Substitutions in an antibody Fv against a bacterial peptidase domain protein

The target is a Peptidase S24/S26A/S26B/S26C domain-containing protein from a Gammaproteobacteria bacterium.

Target sequence: MSDTDIKAQIEAELAQGSCAASELIALQVIGDSMEPEFKHGAIVVIDQDAVIRDRVYVLVMIEGGLALRQLLIEDERYIIQPLNDAYMHERQEVPQSALKGVIVQQTPPKGRRKDRIIYTYES

Starting Fv, with heavy (HC) and light (LC) chains each numbered sequentially: VH: DVHLQESGPGLVKPSQSLSLTCYVTGYSITSGASWTWIRQFPGNKLEWMGYIRSDGDAAYNPSLKNRISITRDTSKNQFFLKLNSVTAEDTASYYCAARIITPYDYRAYWGQGTTLTVSS VL: QIVLTQSPAIMSASPGEKVTLTCSASSTEDYINVYWYQQKPGSSPKLWIYSDDILASGVPARFSGSGSGTSYSLTISSLEAEDGASYFCHQLLMGPHTFGGGTKLEIK

Predicted starting complex, target first:
């Protein structure tokens, strides 16, 4: 199963808001907007039903399509931001419905199972 | 504390529909979690049947897609399984379960299960 | 859909022995996680190990998990009588959830 095939299938399912058989989603990171934490080519695993909390990393629908961002929750407002300072102009408020899931795992580019990071978001 | 409990008829005749209720306490079914039905056949094999998401969308095992419906009632904090056109092969113990992943913890909760027998 | 295969279906061992239960996945992707459940007769399954190797709350330290390639294992370093149970592996990535067929661990 190629990354392209996974990405296209997942985007169609999320765009429709329909039930997919997949509870967890694997996506490849494109670009450097989430560096240094997520590098281009990393594989992230997203839980579509994880509890949304301040400072988690999210899959979010924005005008240009699906993106990966850090979520900030301020006074019941949902604000997303890139981690790379060069992209701070992409910080924006979104409705809760734009949040499609929480990143719970990554495997760095060319990484193996032993190199994965499990996100518990403690402290 | 989160608690799940199944309720259903115990015995269903072939070709009829099975309906089960999962009663949830200690956690809102509209909060982040997956709300799942799993069955266990004689011989202990487990089968994921499907789930309903906290936002109300459901997904099903393709092997059951034409016969299964999972719904919820958020005012009662309950979710439901309907399985149509049952046969003896649907005889199993039926569990409702929740998978809850928070930033600090990963938890799975299962009800105690309810046995369904399909018999004339 | 990812198929999980557990073998053998029944395993016997004596207290104090090291026991390893295995689960083979049909997918070669390194980002797939396997979960393990323990089920005693008359009870529902309980989450035992998640993300291949993280013990669920309350699980004794004699248990460990691992994953490499398509092979995942649950190991009991020194078997105790209370460990007699059926153990199931489970995954929920990309497609419907699947379970292994289980291994029943019997205490001699």
């Amino acid at each position: 199963m190629s990354d392209t095939d996974i990405k296209a299938q997942i985007e169609a399912e999320l765009a429709q808001g329909s039930c997919a058989a997949s509870e967890l989603i694997a996506l490849q990171v494109i670009g450097d907007s989430m560096e240094p934490e997520f590098k281009h080519g990393a594989i992230v695993v997203i839980d579509q039903d994880a509890v949304i909390r301040d400072r988690v990393y999210v899959l979010v629908m924005i005008e240009g399509g699906l993106a990966l961002r850090q979520l900030l929750i301020e006074d019941e407002r949902y604000i997303i931001q890139p981690l790379n300072d060069a992209y701070m102009h992409e910080r924006q408020e979104v409705p809760q419905s734009a949040l499609k899931g929480v990143i719970v795992q990554q495997t760095p580019p060319k990484g193996r199972r032993k190199d994965r990071i499990i996100y518990t978001y403690e402290s | 504390d989160v608690h799940l409990q199944e309720s259903g008829p115990g015995l269903v005749k072939p070709s009829q529909s099975l309906s089960l209720t999962c009663y949830v306490t200690g956690y809102s079914i509209t909060s982040g979690a997956s709300w799942t039905w799993i069955r266990q056949f004689p011989g202990n094999k487990l089968e994921w049947m499907g789930y309903i998401r906290s936002d109300g969308d459901a997904a099903y095992n393709p092997s059951l897609k034409n016969r299964i419906s999972i719904t919820r009632d958020t005012s009662k904090n309950q979710f439901f399984l309907k399985l149509n056109s049952v046969t003896a092969e649907d005889t199993a113990s039926y569990y409702c379960a929740a998978r809850i992943i928070t930033p600090y913890d990963y938890r799975a909760y299962w009800g105690q299960g309810t046995t369904l027998t399909v018999s004339s | 859909q990812i198929v999980l295969t557990q073998s053998p279906a029944i395993m016997s061992a004596s207290p104090g022995e090291k026991v390893t239960l295995t689960c083979s996945a049909s997918s070669t992707e390194d980002y797939i996680n396997v979960y393990w459940y323990q089920q005693k007769p008359g009870s529902s399954p309980k989450l035992w190990i998640y993300s291949d190797d993280i013990l669920a709350s309350g699980v004794p330290a004699r248990f460990s998990g691992s994953g490499s390639g398509t092979s995942y294992s649950l190991t009991i370093s020194s078997l105790e009588a209370e460990d007699g149970a059926s153990y199931f592996c489970h995954q929920l990535l990309m497609g419907p959830h699947t379970f292994g067929g289980g291994t029943k661990l019997e205490i001699k």

Every structure and binding effect here is computed, and none is measured.

1. We begin with HC R53N/LC G95R. HC Arg53 forms a salt bridge with target Asp49, and LC Gly95 makes a backbone hydrogen bond to target Ser22. The change is predicted to hurt binding badly, so we keep the starting design. No reliable complex emerges. Either the missing charge or the added bulk could be responsible.

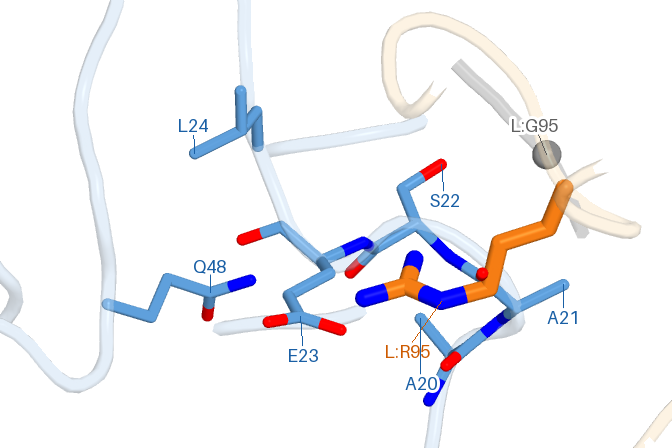
LC G95R on the earlier pose near target Ala20 to Leu24, with the old side chain gray, the new one orange and the target blue. These views use one predicted model apiece and draw its polar contacts as dashes; only those that persist from model to model count as bonds in the text.

2. Next is HC D57N/LC L92I. HC Asp57 has no lasting target contact, while LC Leu92 rests against target Glu23 and Leu24. Predicted affinity is maintained, and the starting design stays. HC Asn57 also sits idle. LC Ile92 retains only Leu24, and LC His97 loses its hydrogen bond to Glu23. A similar hydrophobic side chain seems adequate at LC 92.

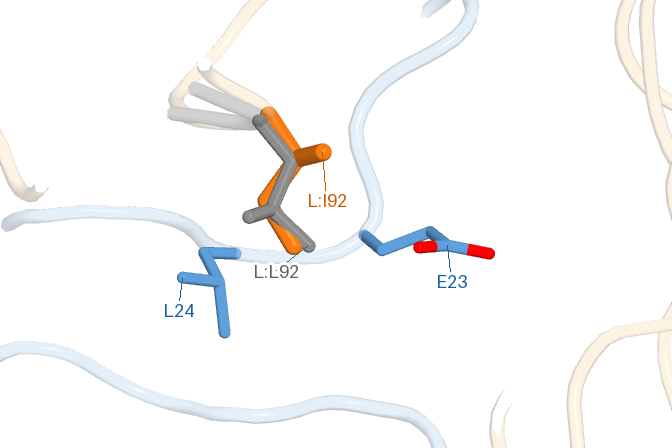
LC L92I beside target Glu23 and Leu24.

3. Now take HC Y104L/LC D53S. HC Tyr104 lies against target Arg53, Tyr121 and Glu122, with a backbone hydrogen bond to Thr120. LC Asp53 pairs with target Arg116. This mutant is predicted to bind about as strongly as the best design so far, and we set it aside. HC Leu104 keeps only Glu122, and LC Ser53 loses touch with the target. Apparently neither the aromatic ring nor this salt bridge is essential.

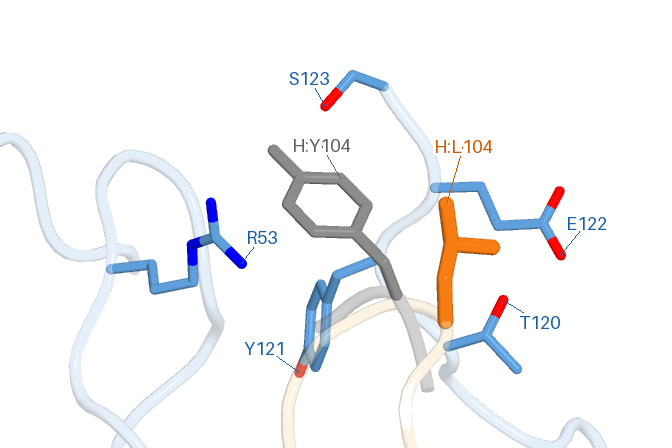
HC Y104L with target Arg53 and Thr120 to Ser123.

4. Consider HC G32R/LC N33V. HC Gly32, in CDR-H1, only grazes target Asp49 to Val51. LC Asn33, in CDR-L1, hydrogen-bonds to target Gln105 and Arg116. The change helps predicted binding, and we carry both substitutions forward. HC Arg32 lies along the target loop from Asp49 to Ile52 and hydrogen-bonds to the backbone of Gln48 and Ala50. LC Val33 meets Leu24 and Val45, hydrophobic residues on the target's strands. Both plausibly contribute: arginine reaches backbone that glycine cannot, and valine suits a nonpolar surface.

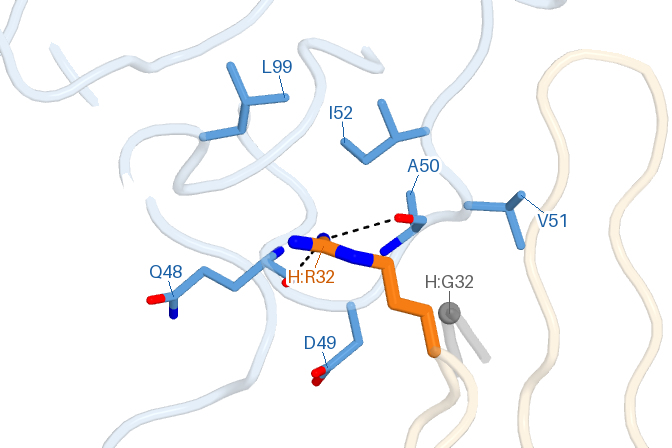
HC G32R along target Gln48 to Ile52.

5. We turn to LC D52E/L92W. LC Asp52, in CDR-L2, forms salt bridges with target Arg113 and Arg116. LC Leu92 touches target Leu24 and makes a backbone hydrogen bond to Ser22. Predicted affinity falls sharply, and we discard the pair. Yet LC Glu52 keeps the salt bridges, and LC Trp92 keeps leucine's contacts while adding Glu23. Elsewhere, LC Asp30 loses its backbone bond to Arg113 but pairs with Arg112. The contacts offer no clear explanation, though the larger side chains may strain the fit.

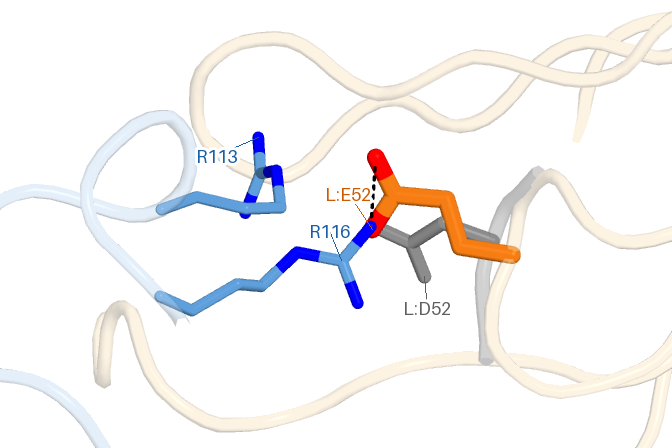
LC D52E with target Arg113 and Arg116.

6. Our next mutant is HC I101R/LC M94F. HC Ile101, in CDR-H3, holds target Val51 through a backbone hydrogen bond. LC Met94 touches target Glu13, Ile25 and Ala26. This binder is predicted to bind more strongly and becomes the best design so far. HC Arg101 keeps the backbone bond, lies against Ala50 and Val104, and takes over the salt bridge to Asp47 from HC Arg99. LC Phe94 merely brushes Ser22. The arginine is the likelier contributor, offering both charge and a long nonpolar stem, but neither substitution is tested alone.

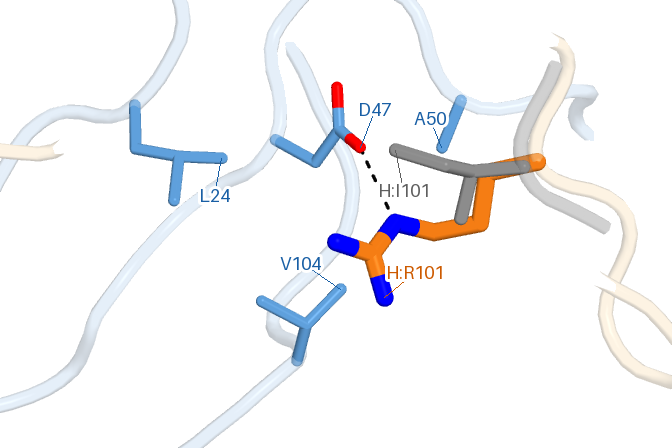
HC I101R among target Leu24, Asp47, Ala50 and Val104.

7. Now we combine HC A108D with LC E29K/I32L. HC Ala108 makes no persistent target contact, LC Glu29 skims target Arg113, and LC Ile32 hydrogen-bonds to that arginine through its backbone. The change is predicted to help binding, so all three substitutions are carried forward. Each new residue behaves much like the old one, and the gain in contact comes elsewhere, between LC Leu93 and target Val45. That does little to explain the result, although the loops may settle differently.

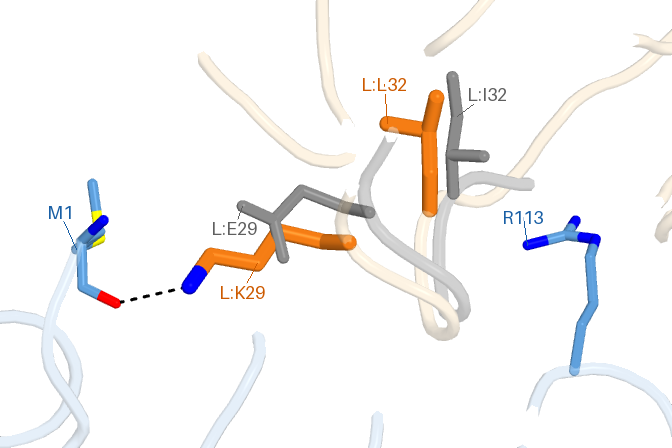
LC I32L and E29K with target Met1 and Arg113.

8. In CDR-L3 we try LC G95I/H97S. LC Gly95 is in light contact with target Ala21 and Ser22. LC His97 rests on target Glu23 and hydrogen-bonds to its backbone. Predicted affinity holds about level, and we keep neither substitution. LC Ile95 lies against Ala20 and Ser22, bonding to the Ala20 backbone, and LC Ser97 hydrogen-bonds to Ser22. Meanwhile, HC Arg53 loses its salt bridge to Asp49. Gains and losses seem to cancel, and LC 95 evidently need not be glycine.

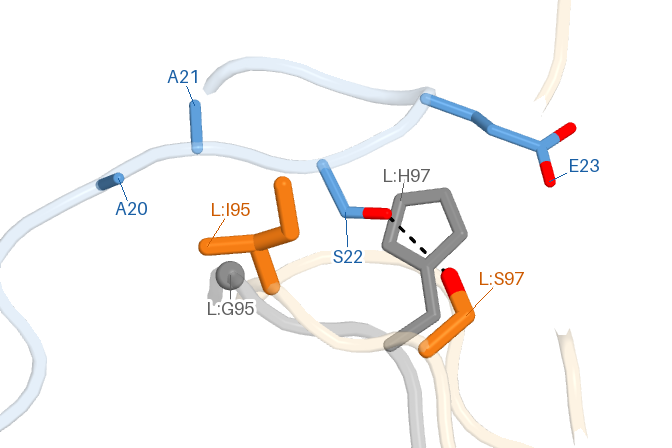
LC G95I/H97S beside target Ala20 to Glu23.

9. Next comes LC D30S/L92M. LC Asp30 sits against target Arg112 and Arg113. LC Leu92 touches target Leu24 and makes backbone hydrogen bonds with it and Ser22. This mutant is predicted to bind more weakly than the best design so far, so we drop it. LC Ser30 holds Arg113 but loses Arg112. LC Met92 keeps the Leu24 backbone bond, but leans toward Glu23 and loses Ser22. Removing an acid beside arginines may be costly, as may loosening the fit against Leu24.

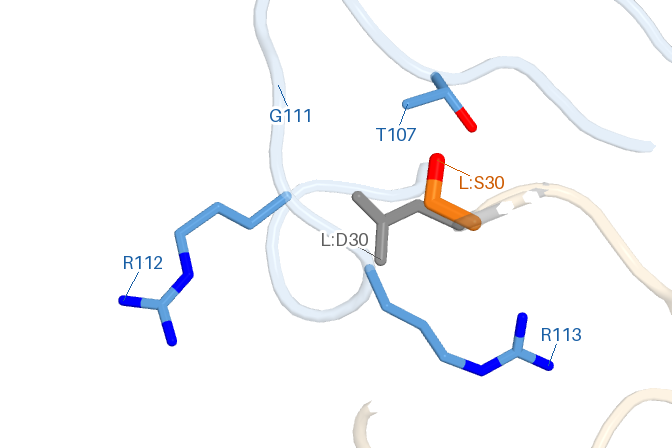
LC D30S near target Thr107, Gly111, Arg112 and Arg113.

10. Here we have HC A33I/Y104G with LC V34A. HC Ala33 and LC Val34 just reach target Asp49 and Arg113, respectively. HC Tyr104 hydrogen-bonds to target Arg53 and lies against it and Glu122. The change greatly hurts predicted binding and is not kept. HC Gly104 retains only faint contact, HC Ile33 adds nothing, and LC Ala34 falls out of reach. HC Arg32 also loses its packing against Ala50 to Ile52. Isoleucine may displace that neighbor, or glycine may loosen CDR-H3 in a way the earlier leucine does not.

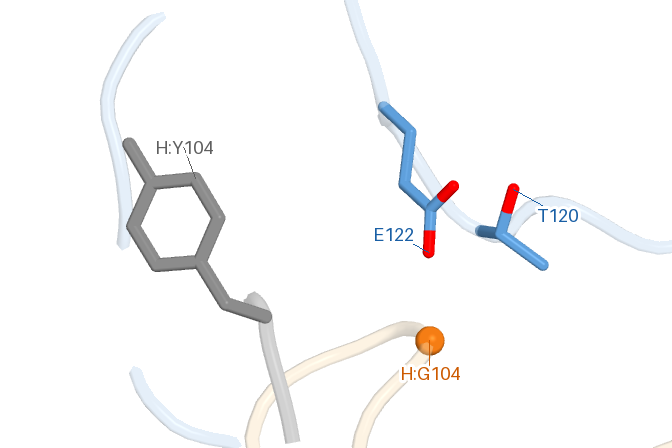
HC Y104G near target Thr120 and Glu122, with the old binder laid onto the new pose.

11. Now for HC R32V/R101F. HC Arg32 grips the target loop from Gln48 to Ile52, and HC Arg101 pairs with target Asp47. Predicted affinity is far lower, so the arginines stay. The mutant has no trustworthy binding arrangement to inspect. Hydrophobic side chains cannot supply the arginines' hydrogen bonds or charge, which probably matters beside these acidic residues.

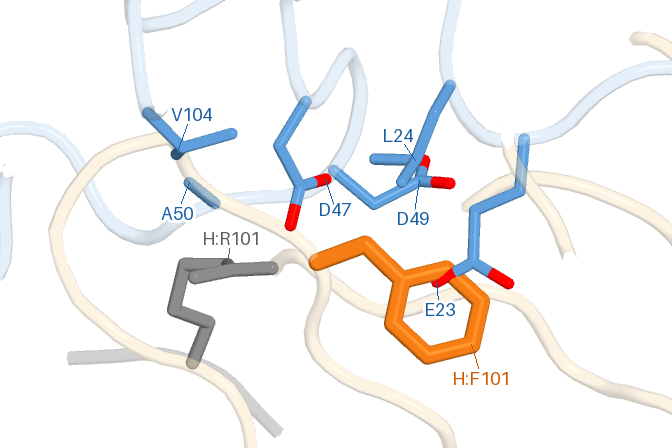
HC R101F on the earlier pose, near target Glu23, Asp47, Ala50 and Val104.

12. LC K29V/V33N brings back the original asparagine. LC Lys29 hardly meets target Arg113, while LC Val33 sits against target Leu24 and Val45. This binder is predicted to be weaker than the best design so far, and we leave it. LC Val29 has no stable contact. LC Asn33 regains its hydrogen bonds to Gln105 and Arg116 but gives up the hydrophobic patch. Together with mutant 4, this suggests that nonpolar contact is worth more here, although both comparisons include another substitution.

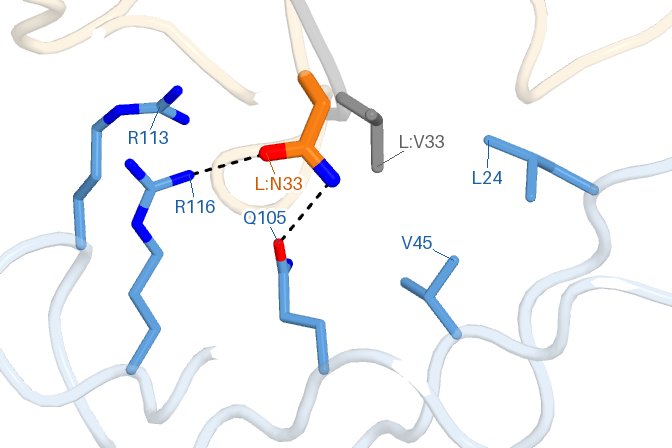
LC V33N among target Leu24, Val45, Gln105, Arg113 and Arg116.

13. We move to LC D52Y/L92D. LC Asp52 bridges target Arg113 and Arg116, and LC Leu92 lies on target Leu24. The change is predicted to hurt binding severely, and we discard it. The complex cannot be modelled with confidence. Both substitutions look unfavorable: tyrosine removes the charge that matches the arginines, and aspartate puts a charge against Leu24, near acidic Glu23.

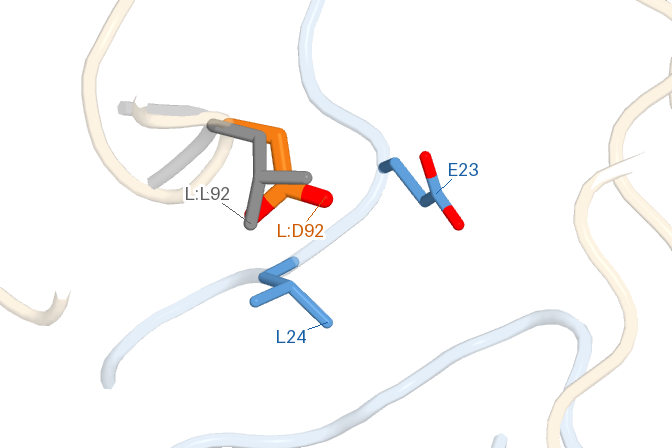
LC L92D on the earlier pose, beside target Glu23 and Leu24.

14. Then there is HC D57E/LC Y31I. HC Asp57 makes no regular target contact. LC Tyr31 covers target Ala26 and Ile43 and makes a backbone hydrogen bond to Gln105. Predicted affinity worsens greatly, and neither substitution is kept. HC Glu57 remains out of contact, while LC Ile31 loses tyrosine's partners and makes a backbone bond to Arg113 instead. Since HC 57 also tolerates asparagine, the likelier cause is losing the ring from the target's hydrophobic strands.

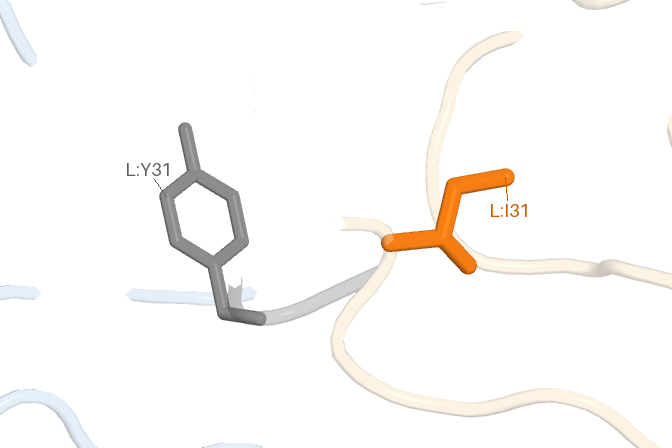
LC Y31I, with the old binder laid onto the new pose and no target residue near enough to draw.

15. With LC D52N/L92I, we again alter LC Asp52, partner to target Arg113 and Arg116, and LC Leu92, which touches target Leu24. This mutant is expected to bind far more weakly than the best design so far, which stays. No dependable structure results. Asparagine has nearly aspartate's shape without its charge, and L92I is tolerated in mutant 2. That points to the lost charge, although the surrounding design now differs.

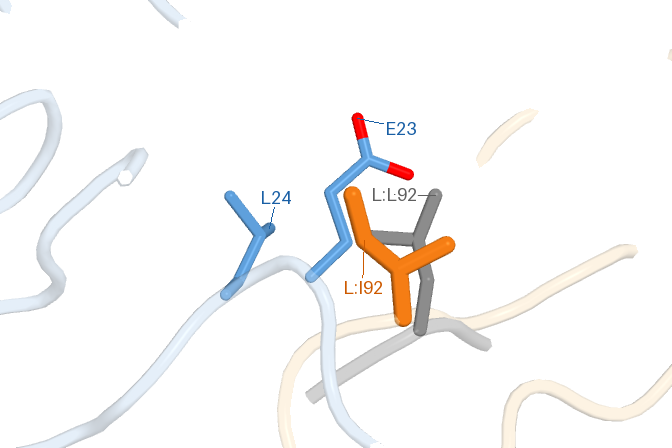
LC L92I on the earlier pose, next to target Glu23 and Leu24.

16. Consider HC S34R with LC V33F/L93N. HC Ser34 hydrogen-bonds to target Glu23. LC Val33 touches target Leu24 and Val45, and LC Leu93 spans Leu24 to Ala26 and Val45. The change does heavy damage to predicted binding, and we keep none of it. The binder's placement is too uncertain to read contacts. Arginine and phenylalanine may crowd snug sites, while asparagine is a poor match for a hydrophobic surface.

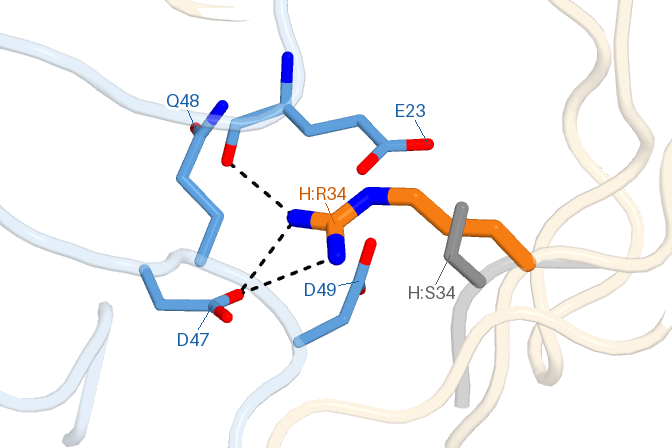
HC S34R near target Glu23, Asp47, Gln48 and Asp49.

17. In HC R32L/R101S, we replace HC Arg32, which follows target Gln48 to Ile52, and HC Arg101, which reaches target Asp47, Ala50 and Val104. Predicted affinity drops steeply, and the arginines remain. HC Leu32 touches only Ala50 and Val51, without hydrogen bonds. HC Ser101 keeps Ala50 and the Val51 backbone bond, but offers Asp47 just a hydrogen bond and misses Val104. As in mutant 11, reach and charge seem to matter, though we cannot separate the two positions.

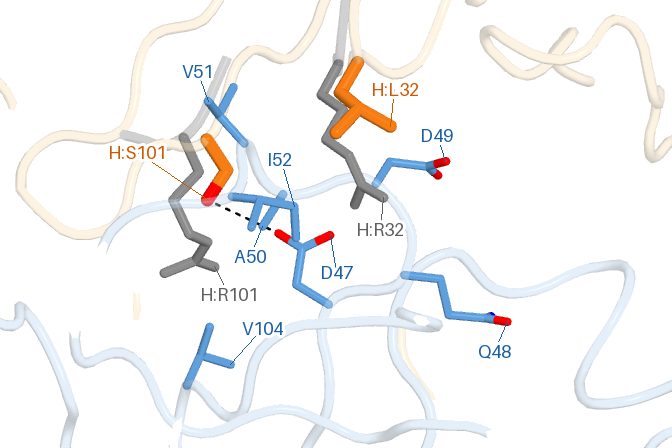
HC R32L/R101S with target Asp47 to Ile52 and Val104.

The best design overall is mutant 7, which carries HC G32R/I101R/A108D and LC E29K/I32L/N33V/M94F. Its complex is modelled confidently, and its predicted binding is far stronger than the starting design's.

Final sequence: VH: DVHLQESGPGLVKPSQSLSLTCYVTGYSITSRASWTWIRQFPGNKLEWMGYIRSDGDAAYNPSLKNRISITRDTSKNQFFLKLNSVTAEDTASYYCAARIRTPYDYRDYWGQGTTLTVSS VL: QIVLTQSPAIMSASPGEKVTLTCSASSTKDYLVVYWYQQKPGSSPKLWIYSDDILASGVPARFSGSGSGTSYSLTISSLEAEDGASYFCHQLLFGPHTFGGGTKLEIK

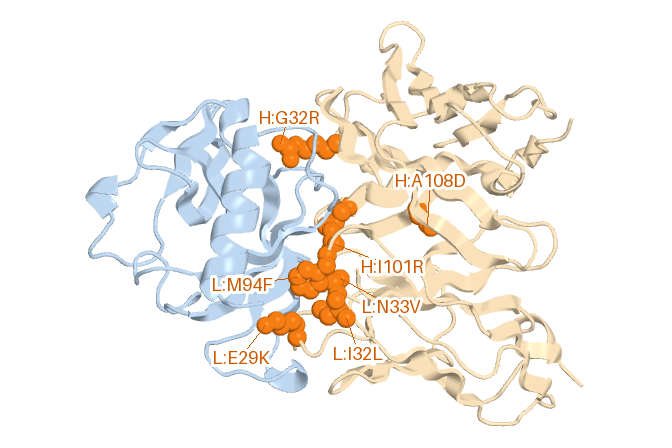
The final complex, with the target pale blue, the binder pale orange and side chains that differ from the start as orange spheres.

So what does this target want? Along its Asp47 to Ile52 stretch, the predictions favor long, positive side chains, with arginine at HC 32 and HC 101. HC Arg53 pairs with target Asp49, while HC Ser34 and HC Arg99 hold target Glu23. On the hydrophobic strands bearing target Leu24, Ala26, Ile43 and Val45, they favor tyrosine at LC 31, valine at LC 33 and leucine at LC 92 and LC 93. Facing target Arg112, Arg113 and Arg116, they favor aspartate at LC 30 and especially LC 52.

The predictions argue against replacing the HC 32 and HC 101 arginines with neutral residues, removing the charge at LC 52, or putting polar or oversized side chains against the hydrophobic patch. HC 57 and LC 53 look more forgiving, and HC 104 accepts leucine, though perhaps not glycine. Because every mutant combines substitutions, each preference at a single position remains an inference.